Target, Chemotaxis protein from Nitrospinota bacterium: MNRMISPDKLNSPLCSVGLLRGRLSFVMQAIQGRRQDNAAHFRVNPRELDDLLAKAQETFSNLLKASYILQTAMENIRSGEEDAFDIYLEDWAMSQTGEILNSVAGFFRELAAFSCDGLSFSPDLYEDGNQIIRQAMENGELT
Starting binder, a minibinder of 65 residues: MTKREEFDELLDSKEFKDAAKEFFKKFLGDENFSDEFIEEFLKDLFNAALDFYEEIFEIFKEYKK

Folding the sequences together gives this model.
């Protein structure tokens, strides 16, 4: 049986992406402000600052793409396009979710690399998410 | 224990909170940010990512049923 997902159900993850974009934009603006004004004042290697900014910019770009894909899927579902959500769900579930989670995890790893005393943190939210989906498919829960 | 619960425990840990404060001091020049603001900002950032993941996973599960 083909279950149609209400386009309104995509509003919540679109809102979550908006919150992520807002928080990340704040970090990017703060990094750029410090870089322009007085990088030596913060006792941070300029290369490390550039690397963190590049990671934040990559994550922001992935969130913009996710926002576009979510909006496009909502519009296609509302217009009654057959298979519209299947096409965007497959592209989105396998590529964009993973890339967003990897980007957030990568940013978190960079944050942990600046911790004192070598505190390390290596969350693998993407691999855990893929394992959960894979196990559900093997158990027939997603057939 | 769910992955969300494990991540929430990390976000509440002293080790993460201390790392967050050092991040803001080293990167953002933080005499204008309280410790409470720094902790809340980073919790909100990572909670939004977890919310996004969980919402997408539940939509994917329902769609594929």

The gains, losses and null results described here, like the structures themselves, are computed estimates and not measurements.

Were the starting binder to take on F27W, the predicted result would be essentially no change in binding. Position 27 lies in the binder's second helix, and the substitution exchanged one large aromatic side chain for a larger one. Neither the starting design nor the variant gave a dependable modeled pose, so no contacts can be cited to explain the result. The starting design remained the parent.

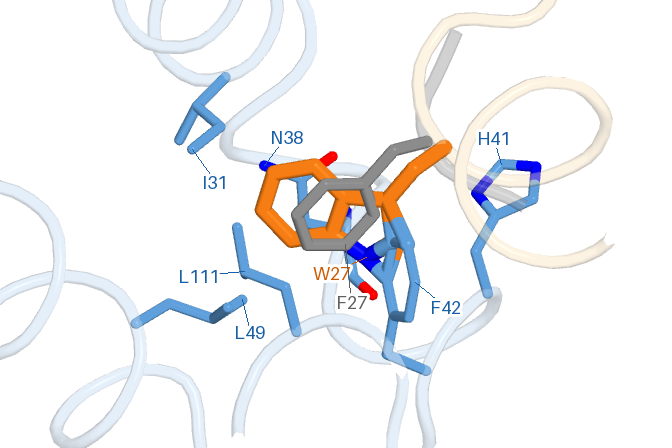
Close-up of F27W, the old binder laid onto the new pose, with the old side chain in gray, the new one in orange and target residues including I31, L49 and L111 in blue. Throughout, dashed lines are the polar contacts of just the one model drawn; the text follows the consensus of the predictions, so the two can differ.

When L45F/F46A/I59E was modeled in the starting design, the complex with the target was predicted to be stabilized, by a clear margin. All three positions are in the binder's third helix. The parent offered no reliable contacts for comparison, but in the new model F45 packed against target residues L20, R23, L24, V104, F107 and F108, A46 rested on F108, and E59 formed a salt bridge with target K9. Opposite charges plausibly favored E59 beside K9, although the three contributions could not be separated. This triple variant became the parent.

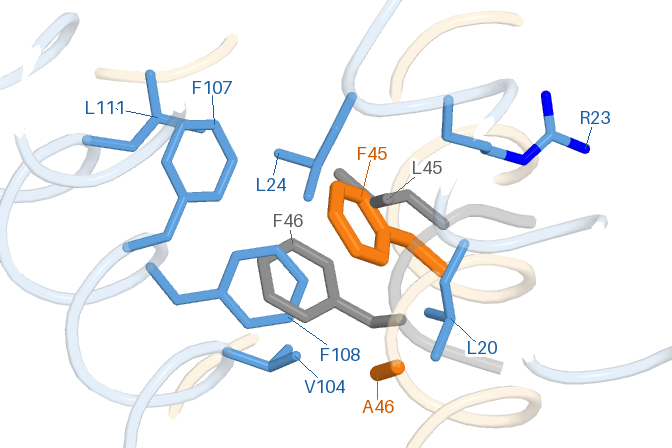
Close-up of L45F and F46A, with target residues including L20, R23, L24, V104, F107 and F108.

Honestly, the A46F mutant looked like a step backward in the predictions, and a plain one. It restored the starting residue at position 46 while keeping F45 and E59. The parent's A46 had packed on target F108; with phenylalanine there, no dependable pose was obtained. The small alanine probably fitted this spot better than a bulky ring. The parent was retained.

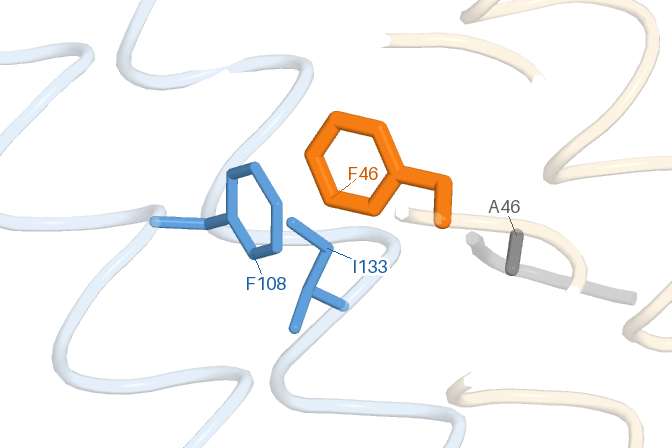
Close-up of A46F, with target residues F108 and I133.

Predicted binding to the target under L10F/L28I was impaired, again plainly. L10, in the binder's first helix, had made only a marginal contact with target F108, while L28, at the end of the second helix, had packed on target A30. Neither contact could be traced in the variant, whose pose was unreliable. Both substitutions kept the side chains hydrophobic, so polarity does not account for the loss, and the pair does not show which change mattered. The parent was unchanged.

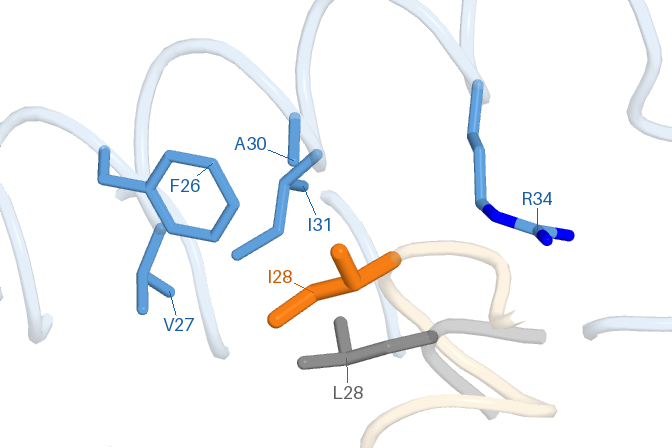
Close-up of L28I, with target residues F26, V27, A30, I31 and R34.

Binding verdict from the model, A46E in the binder: steady. The glutamate kept only a slight contact with target F108, where the parent's alanine had packed, but binder residues F60 and Y63, farther along the third helix, both gained packing on target F85. Those new contacts may have offset the weaker one at position 46. Being no better than the parent, the variant was not carried forward.

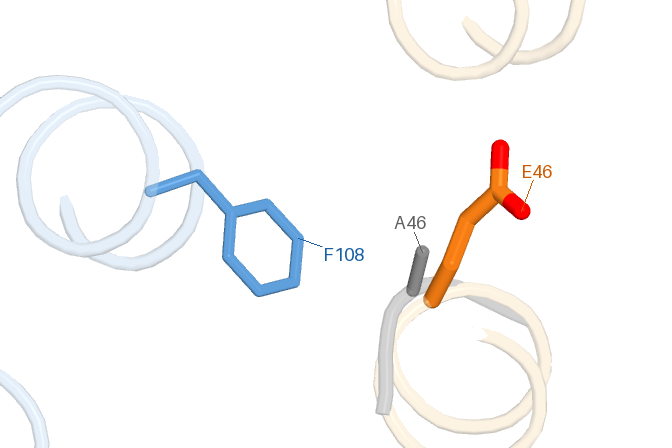
Close-up of A46E, with target residue F108.

By the model's reckoning, the L28K/F41D variant was a far weaker binder than the parent. L28 had packed on target A30, and F41, in the third helix, on target R23, F26 and V27. No confident placement survived for either replacement. An acid at position 41 could in principle attract R23, but it was probably a poor exchange for a ring lying against F26 and V27. The paired design leaves the share of each substitution open, and the parent stood.

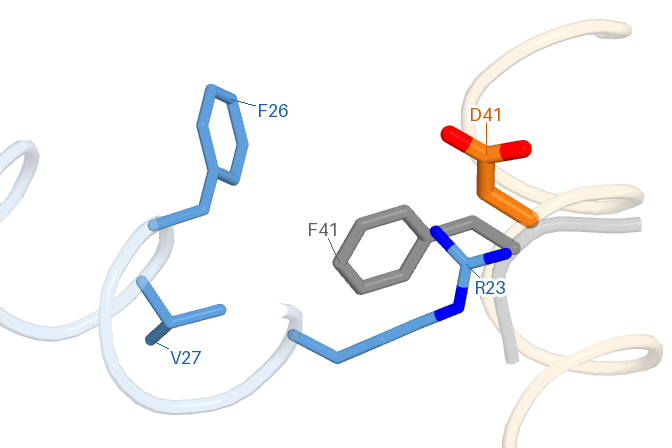
Close-up of F41D, the variant laid onto the earlier design's pose, with target residues R23, F26 and V27.

Were the parent to take on K26N/A49E, the predicted result would be a severe loss of binding. K26, in the second helix, had packed on target F42; A49, in the third, had packed on target L20 and V104. The variant's pose was not reliable enough to assign new contacts. Placing a charged, longer side chain between L20 and V104 was a likely source of trouble, though K26N was not tested separately. The parent was kept.

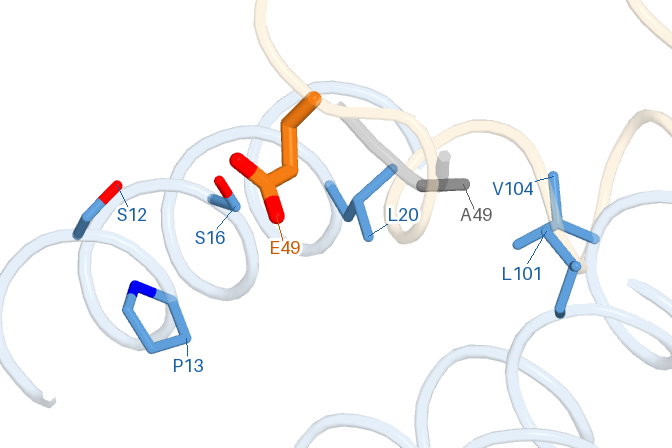
Close-up of A49E, the variant laid onto the earlier design's pose, with target residues including P13, S16, L20, L101 and V104.

When D30L was modeled, the complex with the target was predicted to be stabilized, by a clear margin. Position 30 is in the loop between the binder's second and third helices. The aspartate had held no steady contact with the target, whereas L30 packed on target I133, as expected of a hydrophobic side chain replacing a charged one. Nearby, the backbone of binder L28 gained a hydrogen bond to target R34, and F41 exchanged its packing on V27 for packing on L142. D30L joined F45, A46 and E59 in the new parent.

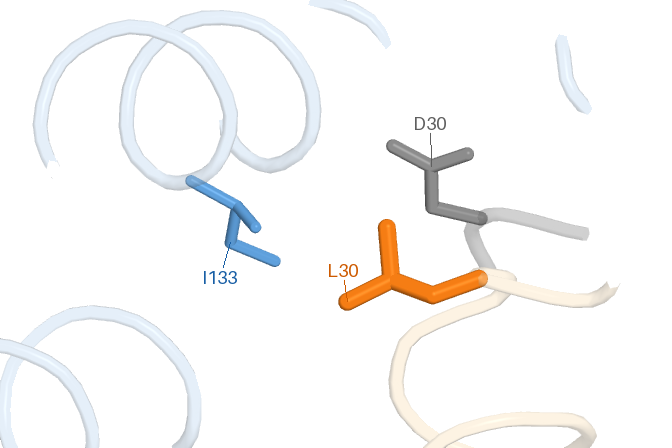
Close-up of D30L, with target residue I133.

Honestly, the F27I/A46F mutant looked like a large step backward in the predictions. In the parent, F27 packed on target R34, L49, F114 and L119, and its backbone hydrogen-bonded to R34; A46 packed on F108. None of this was recovered in a confident pose. Isoleucine is hydrophobic but lacks the aromatic ring, which may have counted at position 27. However, A46F had already been unfavorable alone in the earlier parent, so the loss cannot be assigned to F27I. The parent stayed in place.

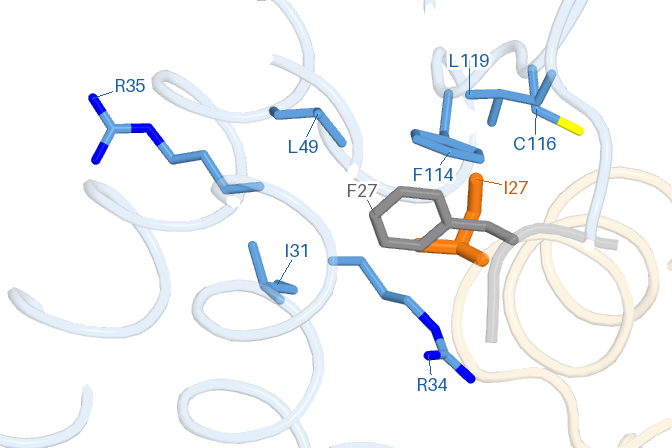
Close-up of F27I, the variant laid onto the earlier design's pose, with target residues including R34, L49, F114 and L119.

Predicted binding to the target under A19V/F27A/E59Q was severely impaired. A19, in the second helix, had packed on target A112; F27 had the contacts just described; and E59 had its salt bridge with target K9. The model gave no trustworthy replacement for any of them. Reducing F27 to alanine removed most of a large hydrophobic side chain, a probable contributor, but the neutral glutamine also gave up the charge facing K9. The three effects remain entangled, and the parent was retained.

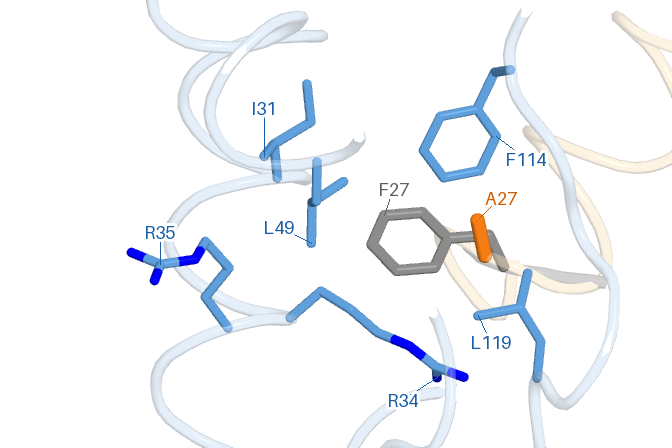
Close-up of F27A, with target residues including R34, L49, F114 and L119.

Binding verdict from the model, G29D in the binder: worsened, by a plain margin. G29 sits in the loop beside L30 and had made only slight contact with target R34 and F121. The aspartate packed on F121, but the hydrogen bond from the backbone of binder L28 to R34 disappeared. That loss may have outweighed the added packing. The parent was not replaced.

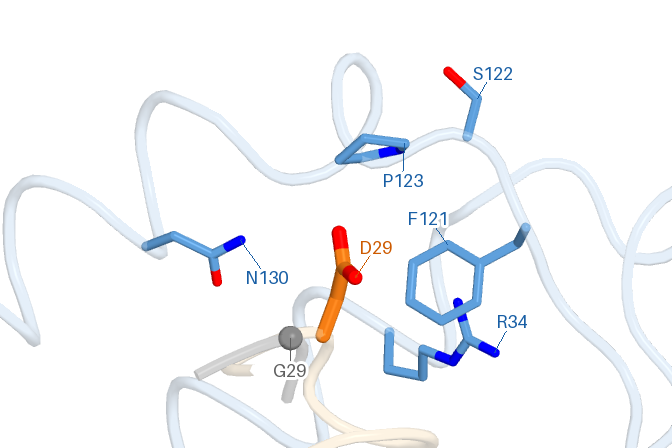
Close-up of G29D, with target residues including R34, F121 and N130.

By the model's reckoning, the A46F variant was a far weaker binder than the parent, which now carried L30. The same substitution had been plainly unfavorable before D30L was introduced. As before, A46 had packed on target F108 and the phenylalanine yielded no dependable pose, consistent with limited room for a bulky ring. Alanine was kept.

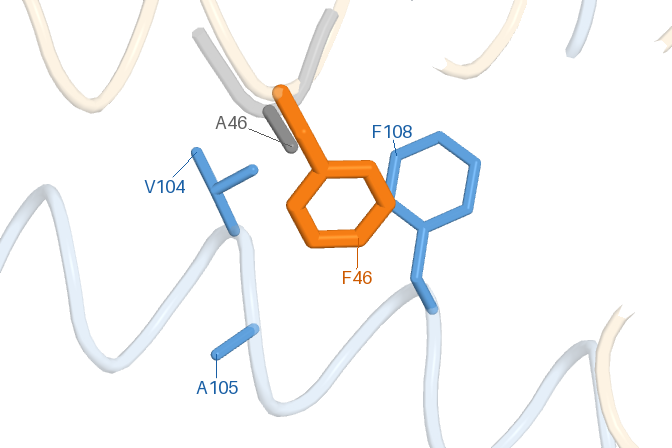
Close-up of A46F in the parent carrying L30, with target residues V104, A105 and F108.

Were the parent to take on F7D/F27W, the predicted result would be a plain loss of binding. In the first helix, F7 had packed on target L101, V104, A105 and F108; D7 had no steady contact. W27 kept the backbone hydrogen bond to R34 and packed on target V44, E48 and F114. The pose shifted, and binder residues K3, L10 and L11 lost contacts with L101 or F108, while F24, K26 and L28 gained some elsewhere. An acid facing the hydrophobic patch that F7 had covered was the likelier problem, but the pair was not separated. The parent remained.

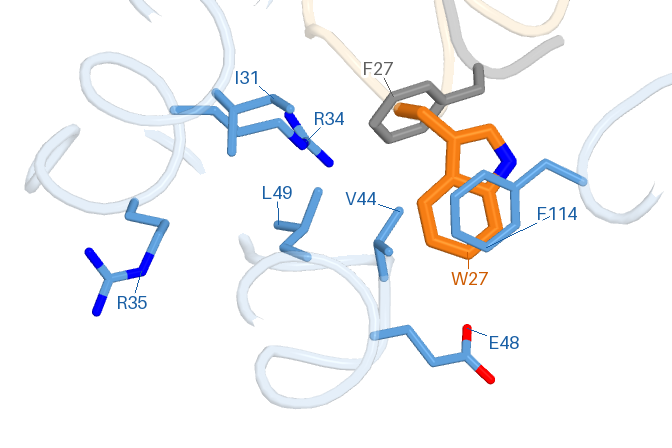
Close-up of F27W in the parent carrying L30, with target residues including R34, V44, E48, L49 and F114.

When F16L/A19I/F41W was modeled, the complex with the target was predicted to be strongly destabilized. In the second helix, L16 kept target L111 and A112 but lost F108, and I19 added L111 and F114 to A112. In the third, W41 lost F26, kept R23 and L142, and gained a backbone hydrogen bond to R23 and side-chain hydrogen bonds to the backbone of E141 and L142. Binder E6 also gained a salt bridge with target R109, while E22 lost its contacts with S115 and C116 and F27 lost F114. These mixed changes do not explain so large a loss. The parent was unchanged.

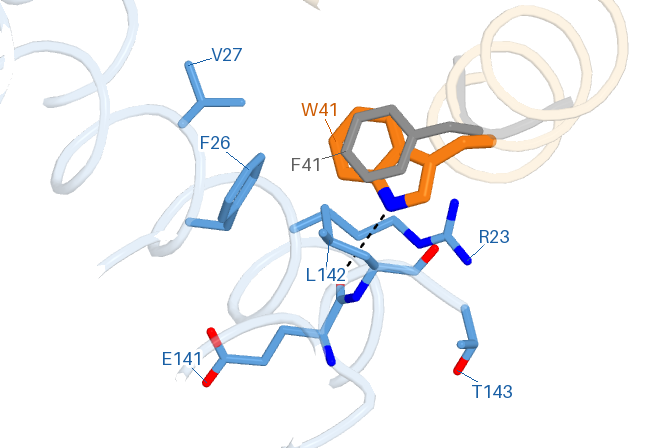
Close-up of F41W, with target residues including R23, F26, V27, E141 and L142.

Honestly, the F27I/Y63K mutant looked like a large step backward in the predictions. The F27 contacts with target R34, L49, F114 and L119 were again at stake, as was the packing of Y63, near the end of the third helix, on target R3 and I5. Neither set reappeared in a confident pose. Lysine beside the like-charged R3 was probably unfavorable, although F27I may have contributed as much or more. The parent was retained.

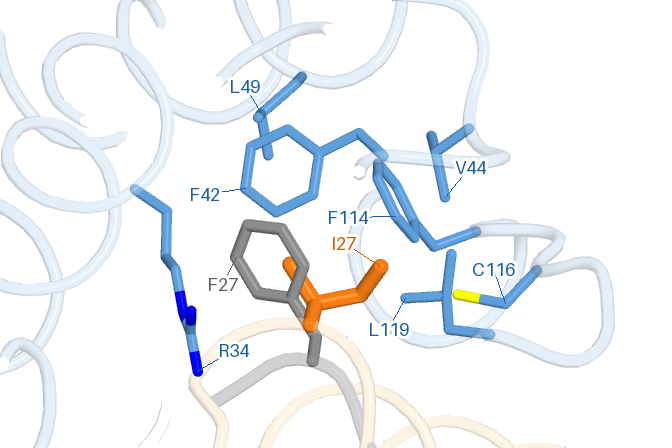
Close-up of F27I in the design also carrying Y63K, with target residues including R34, V44, L49, F114 and L119.

Predicted binding to the target under G29D/L30D was severely impaired. The pair put two adjacent acids in the loop, returning position 30 to its starting residue. L30's packing on target I133 and G29's slight contact with R34 and F121 were both lost from any reliable model. Each change had an unfavorable precedent: G29D alone had been worse, and D30 had ranked below L30. Charge replacing a hydrophobic contact is a reasonable partial explanation. The parent was kept.

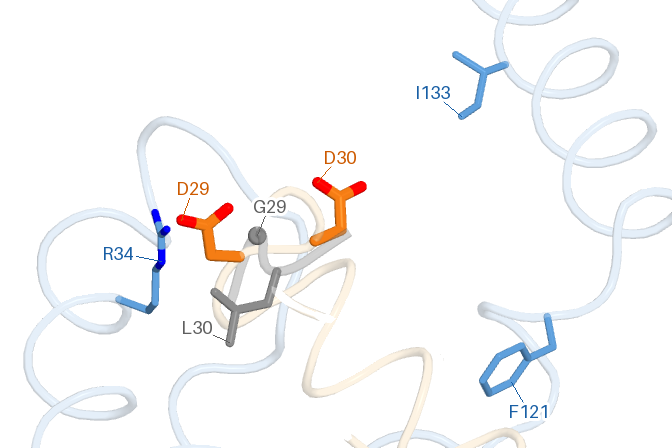
Close-up of G29D and L30D, with target residues R34, F121 and I133.

Binding verdict from the model, Y53M in the binder: much worsened. Y53, in the third helix, had packed on target T97, G98 and L101, and no dependable pose was found with methionine. Because this was a single substitution, the loss can be attributed to it. Methionine is hydrophobic but has neither the ring nor the hydroxyl of tyrosine, and one or both probably mattered. The parent stood.

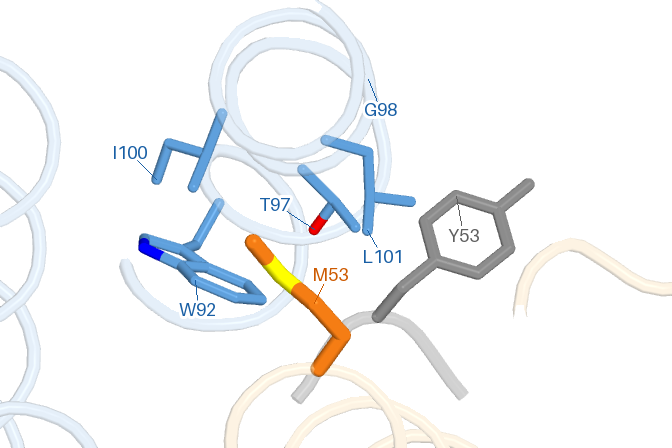
Close-up of Y53M, with target residues W92, T97, G98, I100 and L101.

By the model's reckoning, the F45M/I56L variant was a far stronger binder than the parent. Both positions are in the third helix. M45 kept packing on target L20, R23, L24 and F107 but gave up V104 and F108; L56 kept P13 and T97 but gave up A93. Elsewhere, binder L28 gained I31, F41 regained V27 and L42 gained F108, while L30 lost I133, F41 lost L142 and A48 lost L19. The flexible methionine may have let neighboring residues settle better, but the contacts do not account for the size of the gain, nor divide it between the substitutions. Both were accepted.

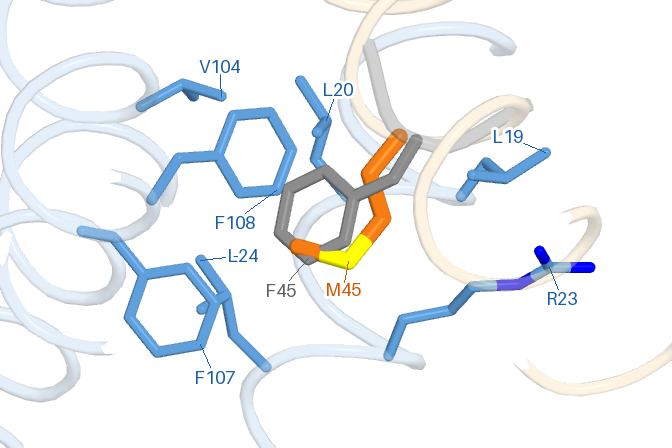
Close-up of F45M, with target residues including L20, R23, L24, V104, F107 and F108.

This last variant was the best design overall, and was predicted to bind far better than the starting design. It differs from it by D30L, L45M, F46A, I56L and I59E.

Final binder: MTKREEFDELLDSKEFKDAAKEFFKKFLGLENFSDEFIEEFLKDMANAALDFYEELFEEFKEYKK

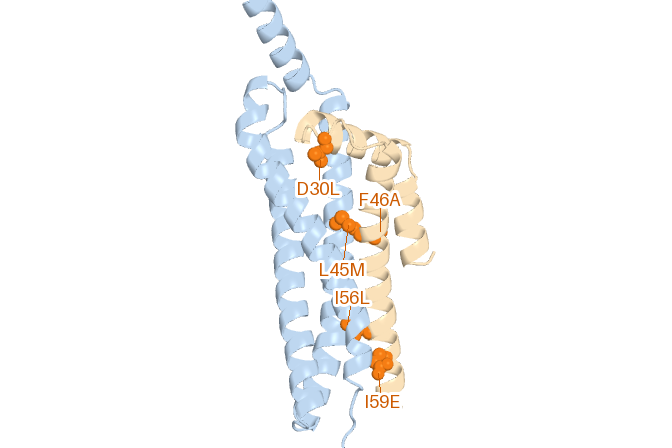
The whole final complex, with the target in pale blue, the binder in pale orange and the side chains that differ from the starting design as orange spheres.

For this target, the predictions favor a largely hydrophobic binder surface with charges confined to a few matched sites. The third helix carries most of the interface. Position 53 favored tyrosine against target T97, G98 and L101, the clearest single-residue requirement. Position 46 favored a small alanine against F108: phenylalanine was unfavorable alone in two parents, whereas glutamate was tolerated in the one parent where it was tried. Methionine at 45 and leucine at 56 were favored as a pair, and alanine at 49 suited the space by L20 and V104. F41 lay against R23, F26 and V27, and neither aspartate nor tryptophan succeeded there, though both were tested only in combinations.

In the first two helices, F7, F16 and F27 supplied aromatic packing, on L101, A105 and F108, on F108, L111 and A112, and on V44, L49 and F114, respectively. Isoleucine and alanine at 27 appeared only in designs that lost heavily, always with other substitutions, so the preference for an aromatic there is suggestive. In the loop, glycine was favored at 29 and leucine over aspartate at 30, even though the leucine's final contact was with F26 rather than I133.

Charge was best placed opposite its complement: in the final model, binder D44 paired with target R23, E59 with K9 and K64 with E90. The predictions advise against acids facing the hydrophobic patches, a bulky ring at 46, and the loss of the tyrosine at 53.